Design review of a minibinder against a DUF5655 domain-containing protein

A phenylalanine stands out among the largely polar and charged residues of this helical site on a bacterial DUF5655 domain-containing protein. The design facing it is a 63-residue minibinder. All structures and binding changes here are computed, not measured.

Target sequence: MTETEYTVDELFIGKAPTVRAVYDKLLTHLRTFGPVHEQPKKTSIHLANTSGFAGVHTRKNYFILNIRSDHPIDSPRIVKAEQVSKSRYHQEVKIESLDDVDVELLAWLKEAYDLSR

Starting binder: QRKPSRRILIEILIHVLIYIRKILREGATKKLSKEEEEEARREIRFLIELAIELLRELQRQQQ

This is the structural model for those sequences.
């Protein structure tokens, strides 16, 4: 009786099909870095290697991507930023389309992934 | 300042190419269903597009 009650699929119920398509593109790209474990929660999907490096919060037509970093990211794409400890920041980016999954985003996620090893 | 470092771009490019090679090797050694073949082709298409964009960004940074 220790299994999770949440699934990845259910977080996309009632959302536009493009939200899942963009998530699938993101995940394909992230898996080039190494193992990525999807950890579905009640309202989000946590992405982890040894530890968490990103979080996906689905909405009707887009998702919010929370990205781990060890420094502030200076970009107009960052819609929310929070320092959660001395060496840990979370930055949020709105991802609305396939084109938003780009080189810049993946560079940020590569650094996040490396922190999670 | 907001530009990704050249080192990170090269690392991602190497990962992408190794992953494409992995997909191609697995396709050559396993019997894939039609659905699995379609998924592999879609993944390779995304990854080739990413590799091109990484190379274009590396070119831009050489100025």
């Amino acid at each position: 009786m220790t299994e999770t009650e949440y699934t990845v699929d259910e977080l996309f119920i009632g959302k536009a099909p493009t939200v899942r398509a963009v998530y699938d593109k993101l995940l394909t790209h992230l898996r080039t870095f190494g193992p990525v474990h999807e950890q579905p929660k009640k309202t989000s999907i946590h992405l982890a290697n040894t530890s968490g490096f990103a979080g996906v919060h689905t909405r009707k037509n887009y998702f919010i991507l929370n990205i781990r970093s060890d420094h502030p990211i200076d970009s107009p794409r960052i819609v929310k930023a929070e320092q959660v400890s001395k060496s840990r920041y979370h930055q949020e980016v709105k991802i609305e389309s396939l084109d938003d999954v780009d080189v810049e985003l993946l560079a940020w996620l590569k650094e996040a992934y490396d922190l999670s090893r | 300042q907001r530009k990704p470092s050249r080192r990170i771009l090269i690392e991602i490019l190497i990962h992408v190419l190794i992953y494409i090679r992995k997909i191609l090797r697995e396709g050559a050694t396993k019997k894939l269903s039609k659905e699995e073949e379609e998924e592999a082709r879609r993944e390779i298409r995304f990854l080739i597009e990413l590799a091109i964009e990484l190379l274009r960004e590396l070119q831009r940074q050489q100025q």

At the start, the binder's first helix lays Ile8, Ile12, His15, Val16 and Tyr19 across the target around Thr32, Phe33, Ala107 and Lys110. Its second helix runs from target Lys25 and Thr28 past His29 to Val103. Each step modifies the running best, initially this design.

With Y19Q+E53L, the binder is predicted to underperform the running best by a wide margin. Binder Tyr19 lies against target Arg31 and Thr32, whereas glutamine keeps only Thr32. Position 53 grazes target Val103 either way. Binder Phe46 and Leu47 also lose target His29 and Thr32, respectively, suggesting that packing loosens beyond the substituted positions.

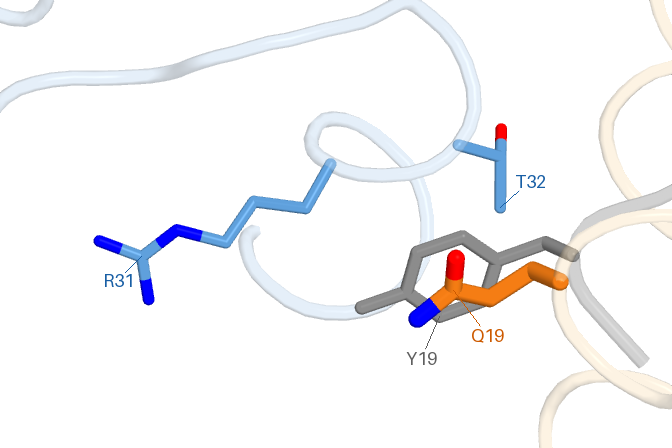
Y19Q beside target Arg31 and Thr32, with the old side chain gray, the new one orange and target residues blue. Only one of the repeated predictions is pictured each time, with dashes for its possible hydrogen bonds; the description keeps to bonds found in a majority of the models.

E43V+L54P yields a binder expected to grip the target far less firmly than the running best. Binder Glu43 and Leu54 normally meet target Thr28 and Val103, but the variant cannot be placed reliably. Proline lacks the backbone hydrogen-bond donor a helix needs, so it may distort the second helix.

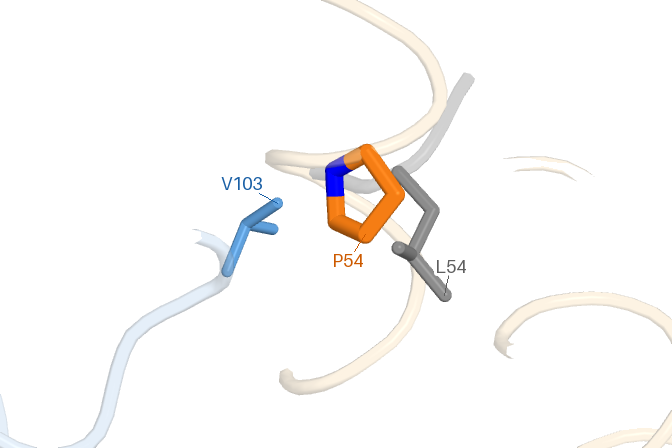
L54P near target Val103, with the variant overlaid on the earlier pose.

The I8K+L47Y variant is modelled to bind far less tightly than the running best, and its position is uncertain. Binder Ile8 had covered target Ala107, Lys110 and Glu111, and Leu47 had covered target Thr28 and Thr32. Charge repulsion near Lys110 and crowding by tyrosine are both plausible.

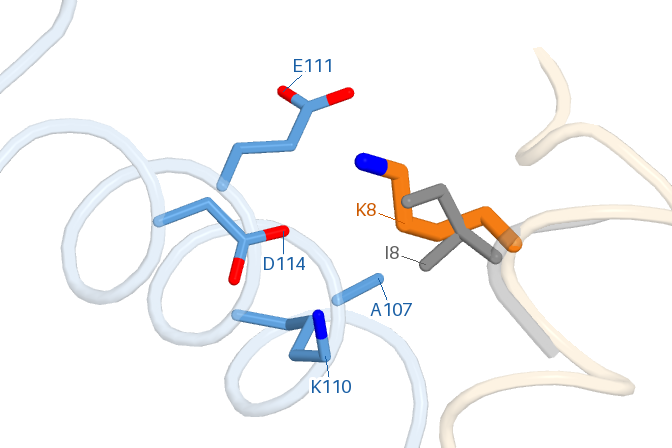
I8K overlaid on the earlier pose, with target Ala107, Lys110, Glu111 and Asp114.

Given R2N+E43D, the binder underperforms the running best in the prediction. Binder position 2 trades a glancing contact with target Asp74 for one with His71. Position 43 leaves target Thr28 to form a salt bridge with Lys25, while binder Leu47 loses target Thr32. The charge pair may not repay the lost packing.

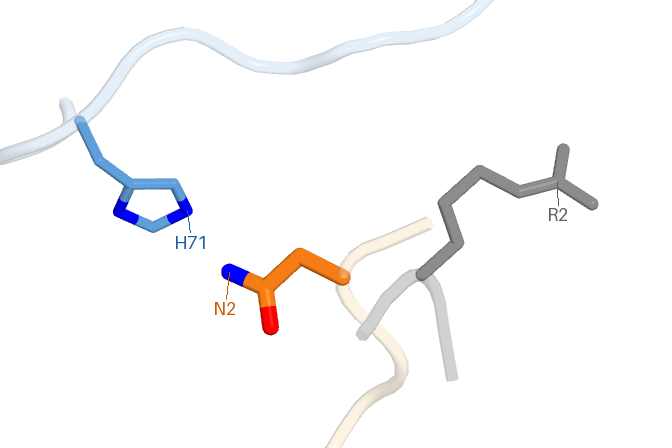
R2N near target His71, with the old binder overlaid on the new pose.

Q1H+F46A gives a firmer predicted grip than the running best and is carried forward. Binder Gln1 had no steady partner, while histidine rests on target Pro76. Binder Phe46 had met target Lys25 and His29, while alanine only brushes His29, and binder Ile12 loses target Ala107. The new loop contact or reduced bulk may help, but the contacts do not clearly explain the gain.

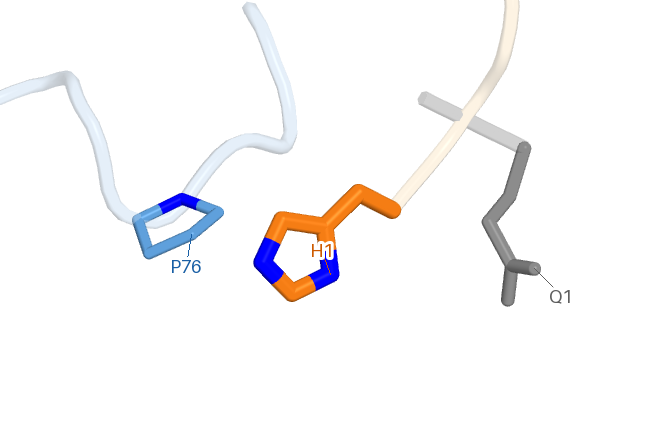
Q1H beside target Pro76, with the old binder overlaid on the new pose.

The P4L+Q61R variant is computed to bind less tightly than the running best. Binder position 4 shifts from target Glu104 and Ala107 to Val103 and Glu104, and position 61 still has no lasting contact. Binder Ile8 and Ile12 gain target Glu111 and Ala107, respectively, so the decline has no obvious source.

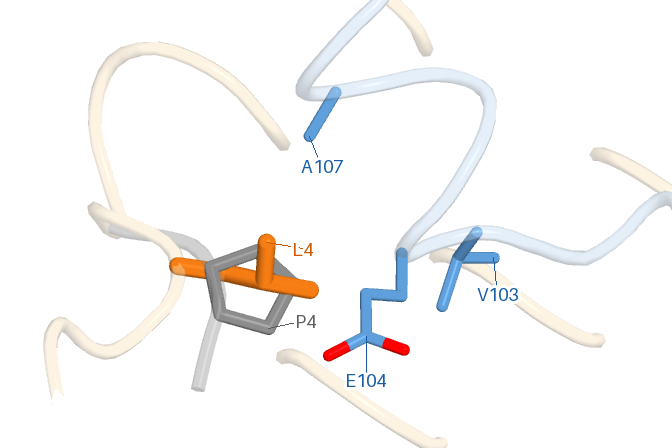
P4L with target Val103, Glu104 and Ala107.

With P4H+I12Y, predicted binding falls far below the running best, and no dependable arrangement emerges. Binder Pro4 had touched target Glu104 and Ala107, while Ile12 sat among target Phe33, Leu106 and Lys110. Tyrosine may be too large for that space, though the histidine could contribute.

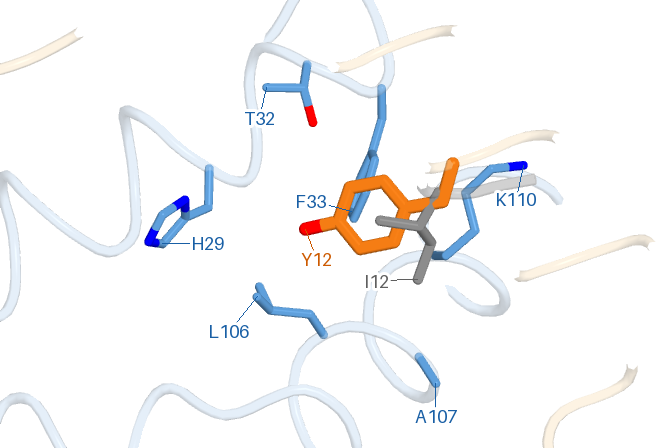
I12Y among target His29, Thr32, Phe33, Leu106, Ala107 and Lys110.

R2Y+H15T yields a weaker modelled grip than the running best. Binder Arg2 only skimmed the target, whereas Tyr2 meets target Trp108 and makes a backbone-to-backbone hydrogen bond with Asp74. Binder His15 had packed against target Thr32 and Phe33 and hydrogen-bonded to the Thr32 backbone. The shorter threonine hardly reaches either, a loss that probably outweighs the loop's gains.

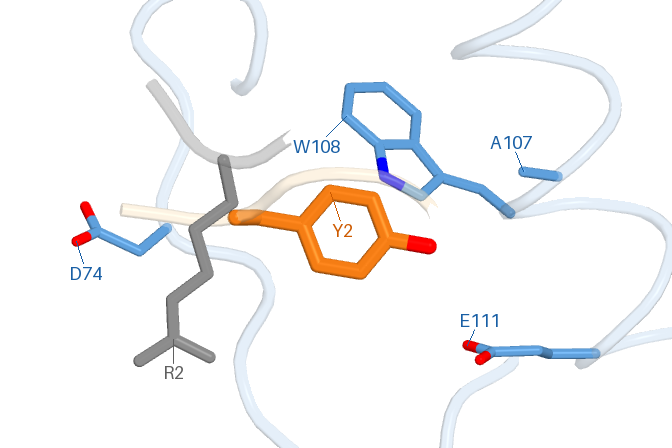
R2Y with target Asp74, Ala107, Trp108 and Glu111.

The I12P+L50T variant is expected to bind far less tightly than the running best and has no reliable placement. Binder Ile12 had engaged target Phe33, Leu106 and Lys110, and Leu50 had engaged target His29 and Leu106. Proline likely disrupts the first helix, while threonine offers less hydrophobic surface on the second.

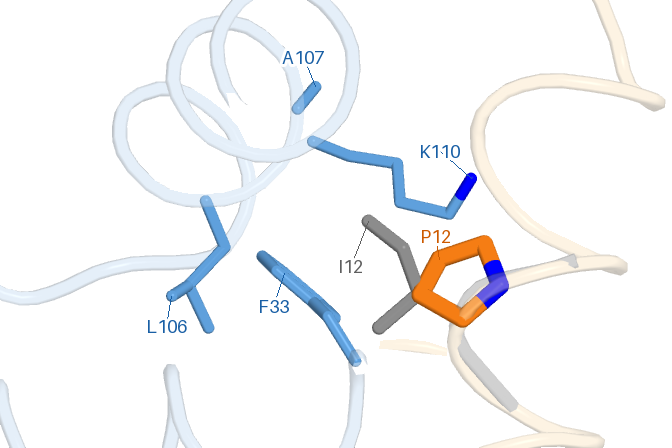
I12P overlaid on the earlier pose, with target Phe33, Leu106, Ala107 and Lys110.

Carrying I8Q+H15Q, the binder is predicted to trail the running best. Binder position 8 exchanges packing against target Ala107 and Lys110 for a hydrogen bond to Glu111. Binder Gln15 keeps target Phe33 but loses Thr32, including the backbone hydrogen bond. Binder Ile12 and Glu57 also lose target Leu106 and Val103, respectively, suggesting a poorer overall fit.

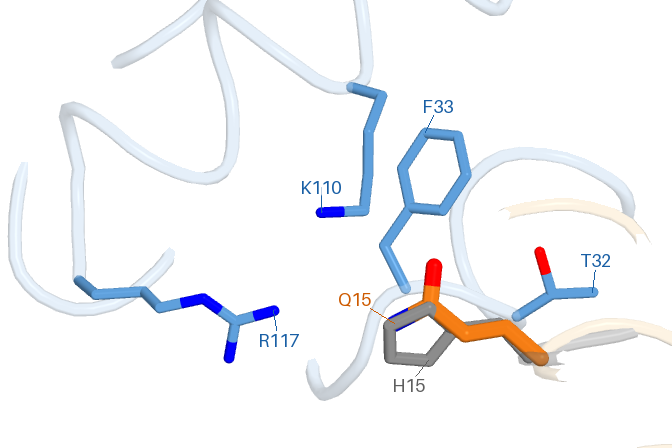
H15Q with target Thr32, Phe33, Lys110 and Arg117.

I8K+V16S produces a much weaker computed grip than the running best. Binder Lys8 loses target Ala107 and puts its positive charge beside Lys110, while Ser16 scarcely reaches target Thr32, which valine covered. Binder Ile12 trades target Leu106 for Ala107, and binder His15 loses target Phe33. Repulsion and thinner packing probably outweigh a new hydrogen bond from binder His1 to the target's Asp74 backbone.

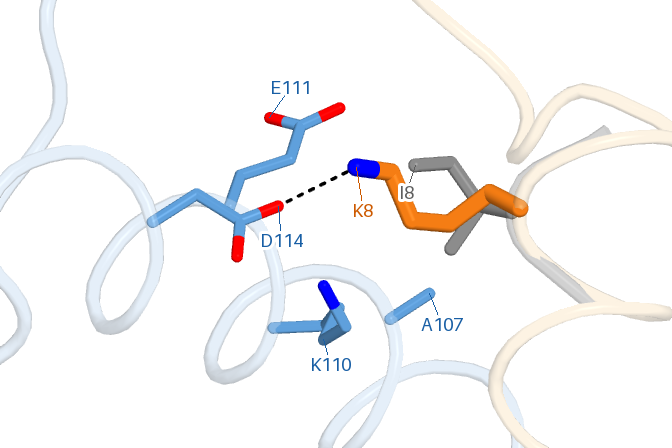
I8K beside target Ala107, Lys110, Glu111 and Asp114.

The Y19W+E53I variant has far lower predicted affinity than the running best. Binder Trp19 keeps target Thr32 but loses Arg31, and Ile53 makes closer contact with target Val103. Binder Ile8 and Ile12 gain packing, but Val16 and Leu47 both lose target Thr32, and Leu47 also loses target Thr28. The larger ring may lift its neighbours away.

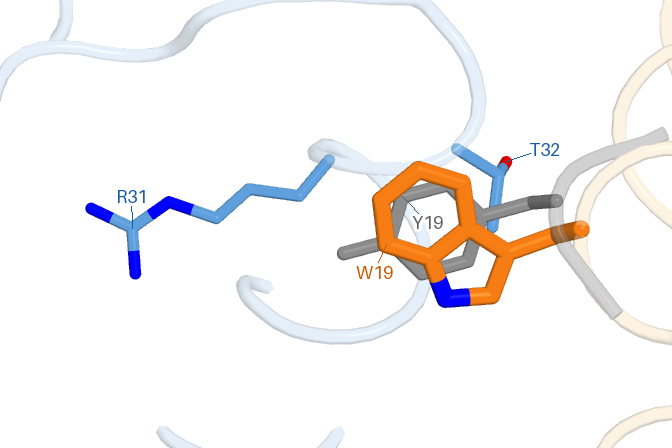
Y19W beside target Arg31 and Thr32.

With P4L+L50Y, the modelled binder underperforms the running best. Binder Leu4 keeps target Glu104 but not Ala107. Tyr50 adds target Val103 to leucine's contacts with His29 and Leu106, while binder Ile12 moves from target Leu106 to Ala107. The rigid ring may crowd this area, although P4L also appeared in an earlier setback.

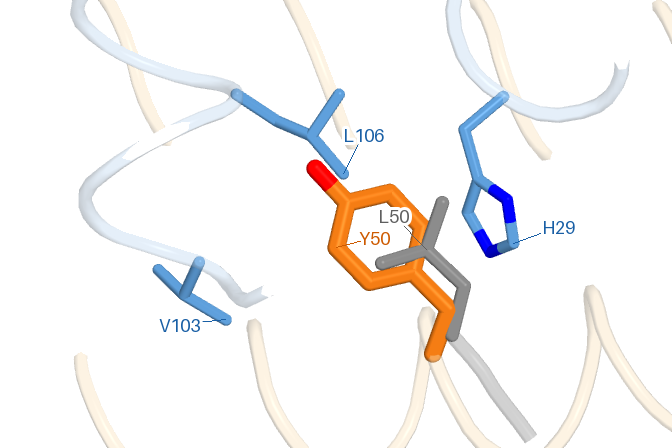
L50Y with target His29, Val103 and Leu106.

V16F+L50M yields a binder predicted to grip more firmly than the running best, and both substitutions are kept. Binder Phe16 retains valine's contact with target Thr32 and extends to His29. Binder Met50 keeps target His29 and Leu106 and adds Asp102, while binder Leu47 shifts from target Thr28 to His29. An aromatic ring and a flexible chain may together enclose that histidine better.

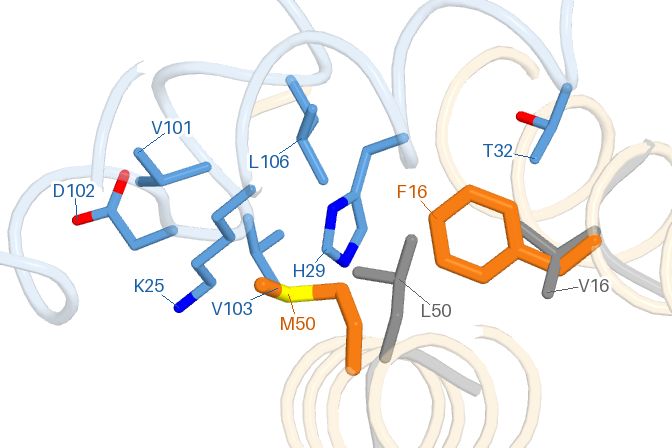
V16F+L50M with nearby target residues including His29, Thr32, Asp102 and Leu106.

The E43I+L54V variant is computed to bind more tightly than the running best and replaces it. Binder positions 43 and 54 keep their target partners, Thr28 and Val103, and binder His1 gains packing against target Asp74. Isoleucine may suit the threonine's methyl group better than glutamate does, but such similar contacts leave the cause open.

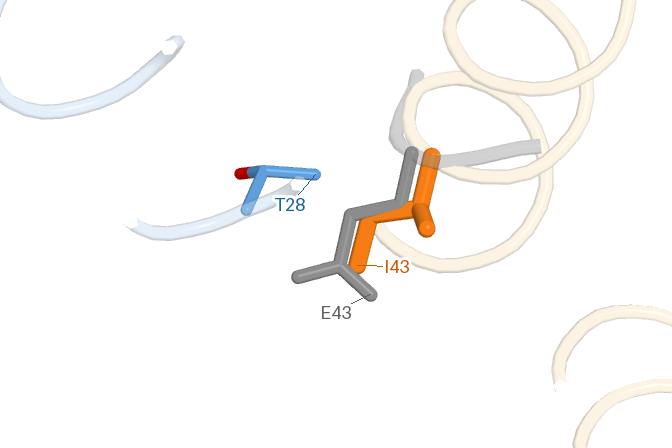
E43I beside target Thr28.

With E11N+I12L, the binder is expected to underperform the running best. Binder Asn11 sheds glutamate's like-charge approach to target Asp114 but forfeits its salt bridge to Lys110. Binder Leu12 keeps isoleucine's target partners, Phe33, Leu106, Ala107 and Lys110, while binder Ile8 and Glu57 lose target Lys110 and Val103, respectively. The missing bridge or the altered branching could be responsible.

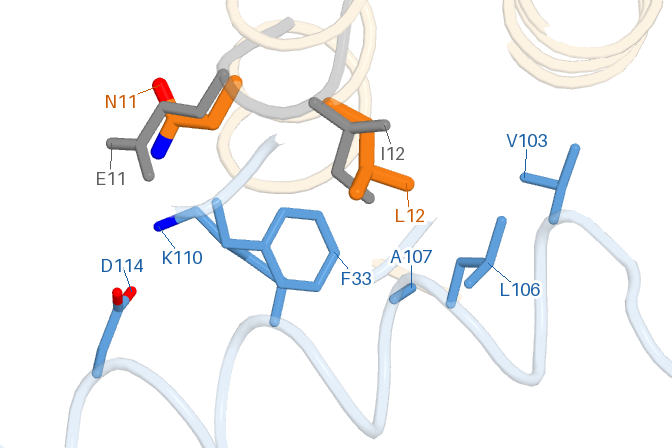
E11N+I12L with target Phe33, Val103, Leu106, Ala107, Lys110 and Asp114.

The best design overall carries Q1H+V16F+E43I+F46A+L50M+L54V. It is predicted to bind far better than the start, with a confidently modelled interface.

Final binder: HRKPSRRILIEILIHFLIYIRKILREGATKKLSKEEEEEARRIIRALIEMAIEVLRELQRQQQ

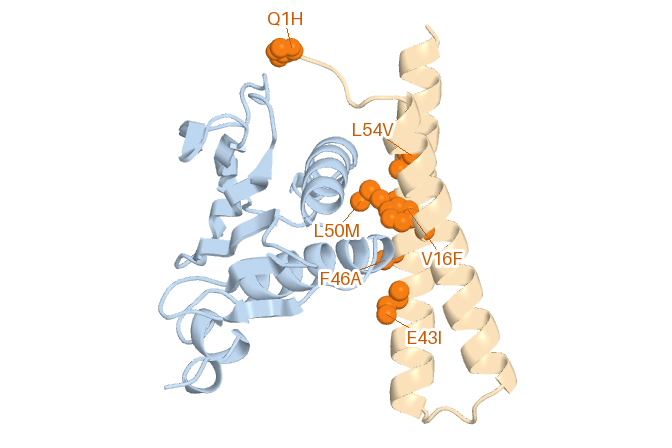
The final complex, with the target pale blue, the binder pale orange and side chains that differ from the start as orange spheres.

The predictions favor a hydrophobic helical face with selected polar contacts, although paired substitutions leave each individual preference tentative. On the binder's first helix, they favor Ile8 over target Ala107 and Lys110, Ile12 against target Phe33 and Leu106, and Phe16 across target His29 and Thr32. Binder Glu11 supplies the salt bridge to target Lys110, while binder His15 hydrogen-bonds to the backbone of target Thr32, the residue that binder Tyr19 also covers.

On the second helix, they favor moderately sized nonpolar side chains: Ile43 at target Thr28, Leu47 and Met50 around target His29, and Val54 at target Val103. Binder position 46 can be small, and His1 can reach the target loop near Asp74. The predictions argue against helical prolines, lysine at binder position 8, tyrosine at 12, 47 or 50, and the tested replacements for His15 and Tyr19, as well as new polar contacts that come at the expense of existing packing.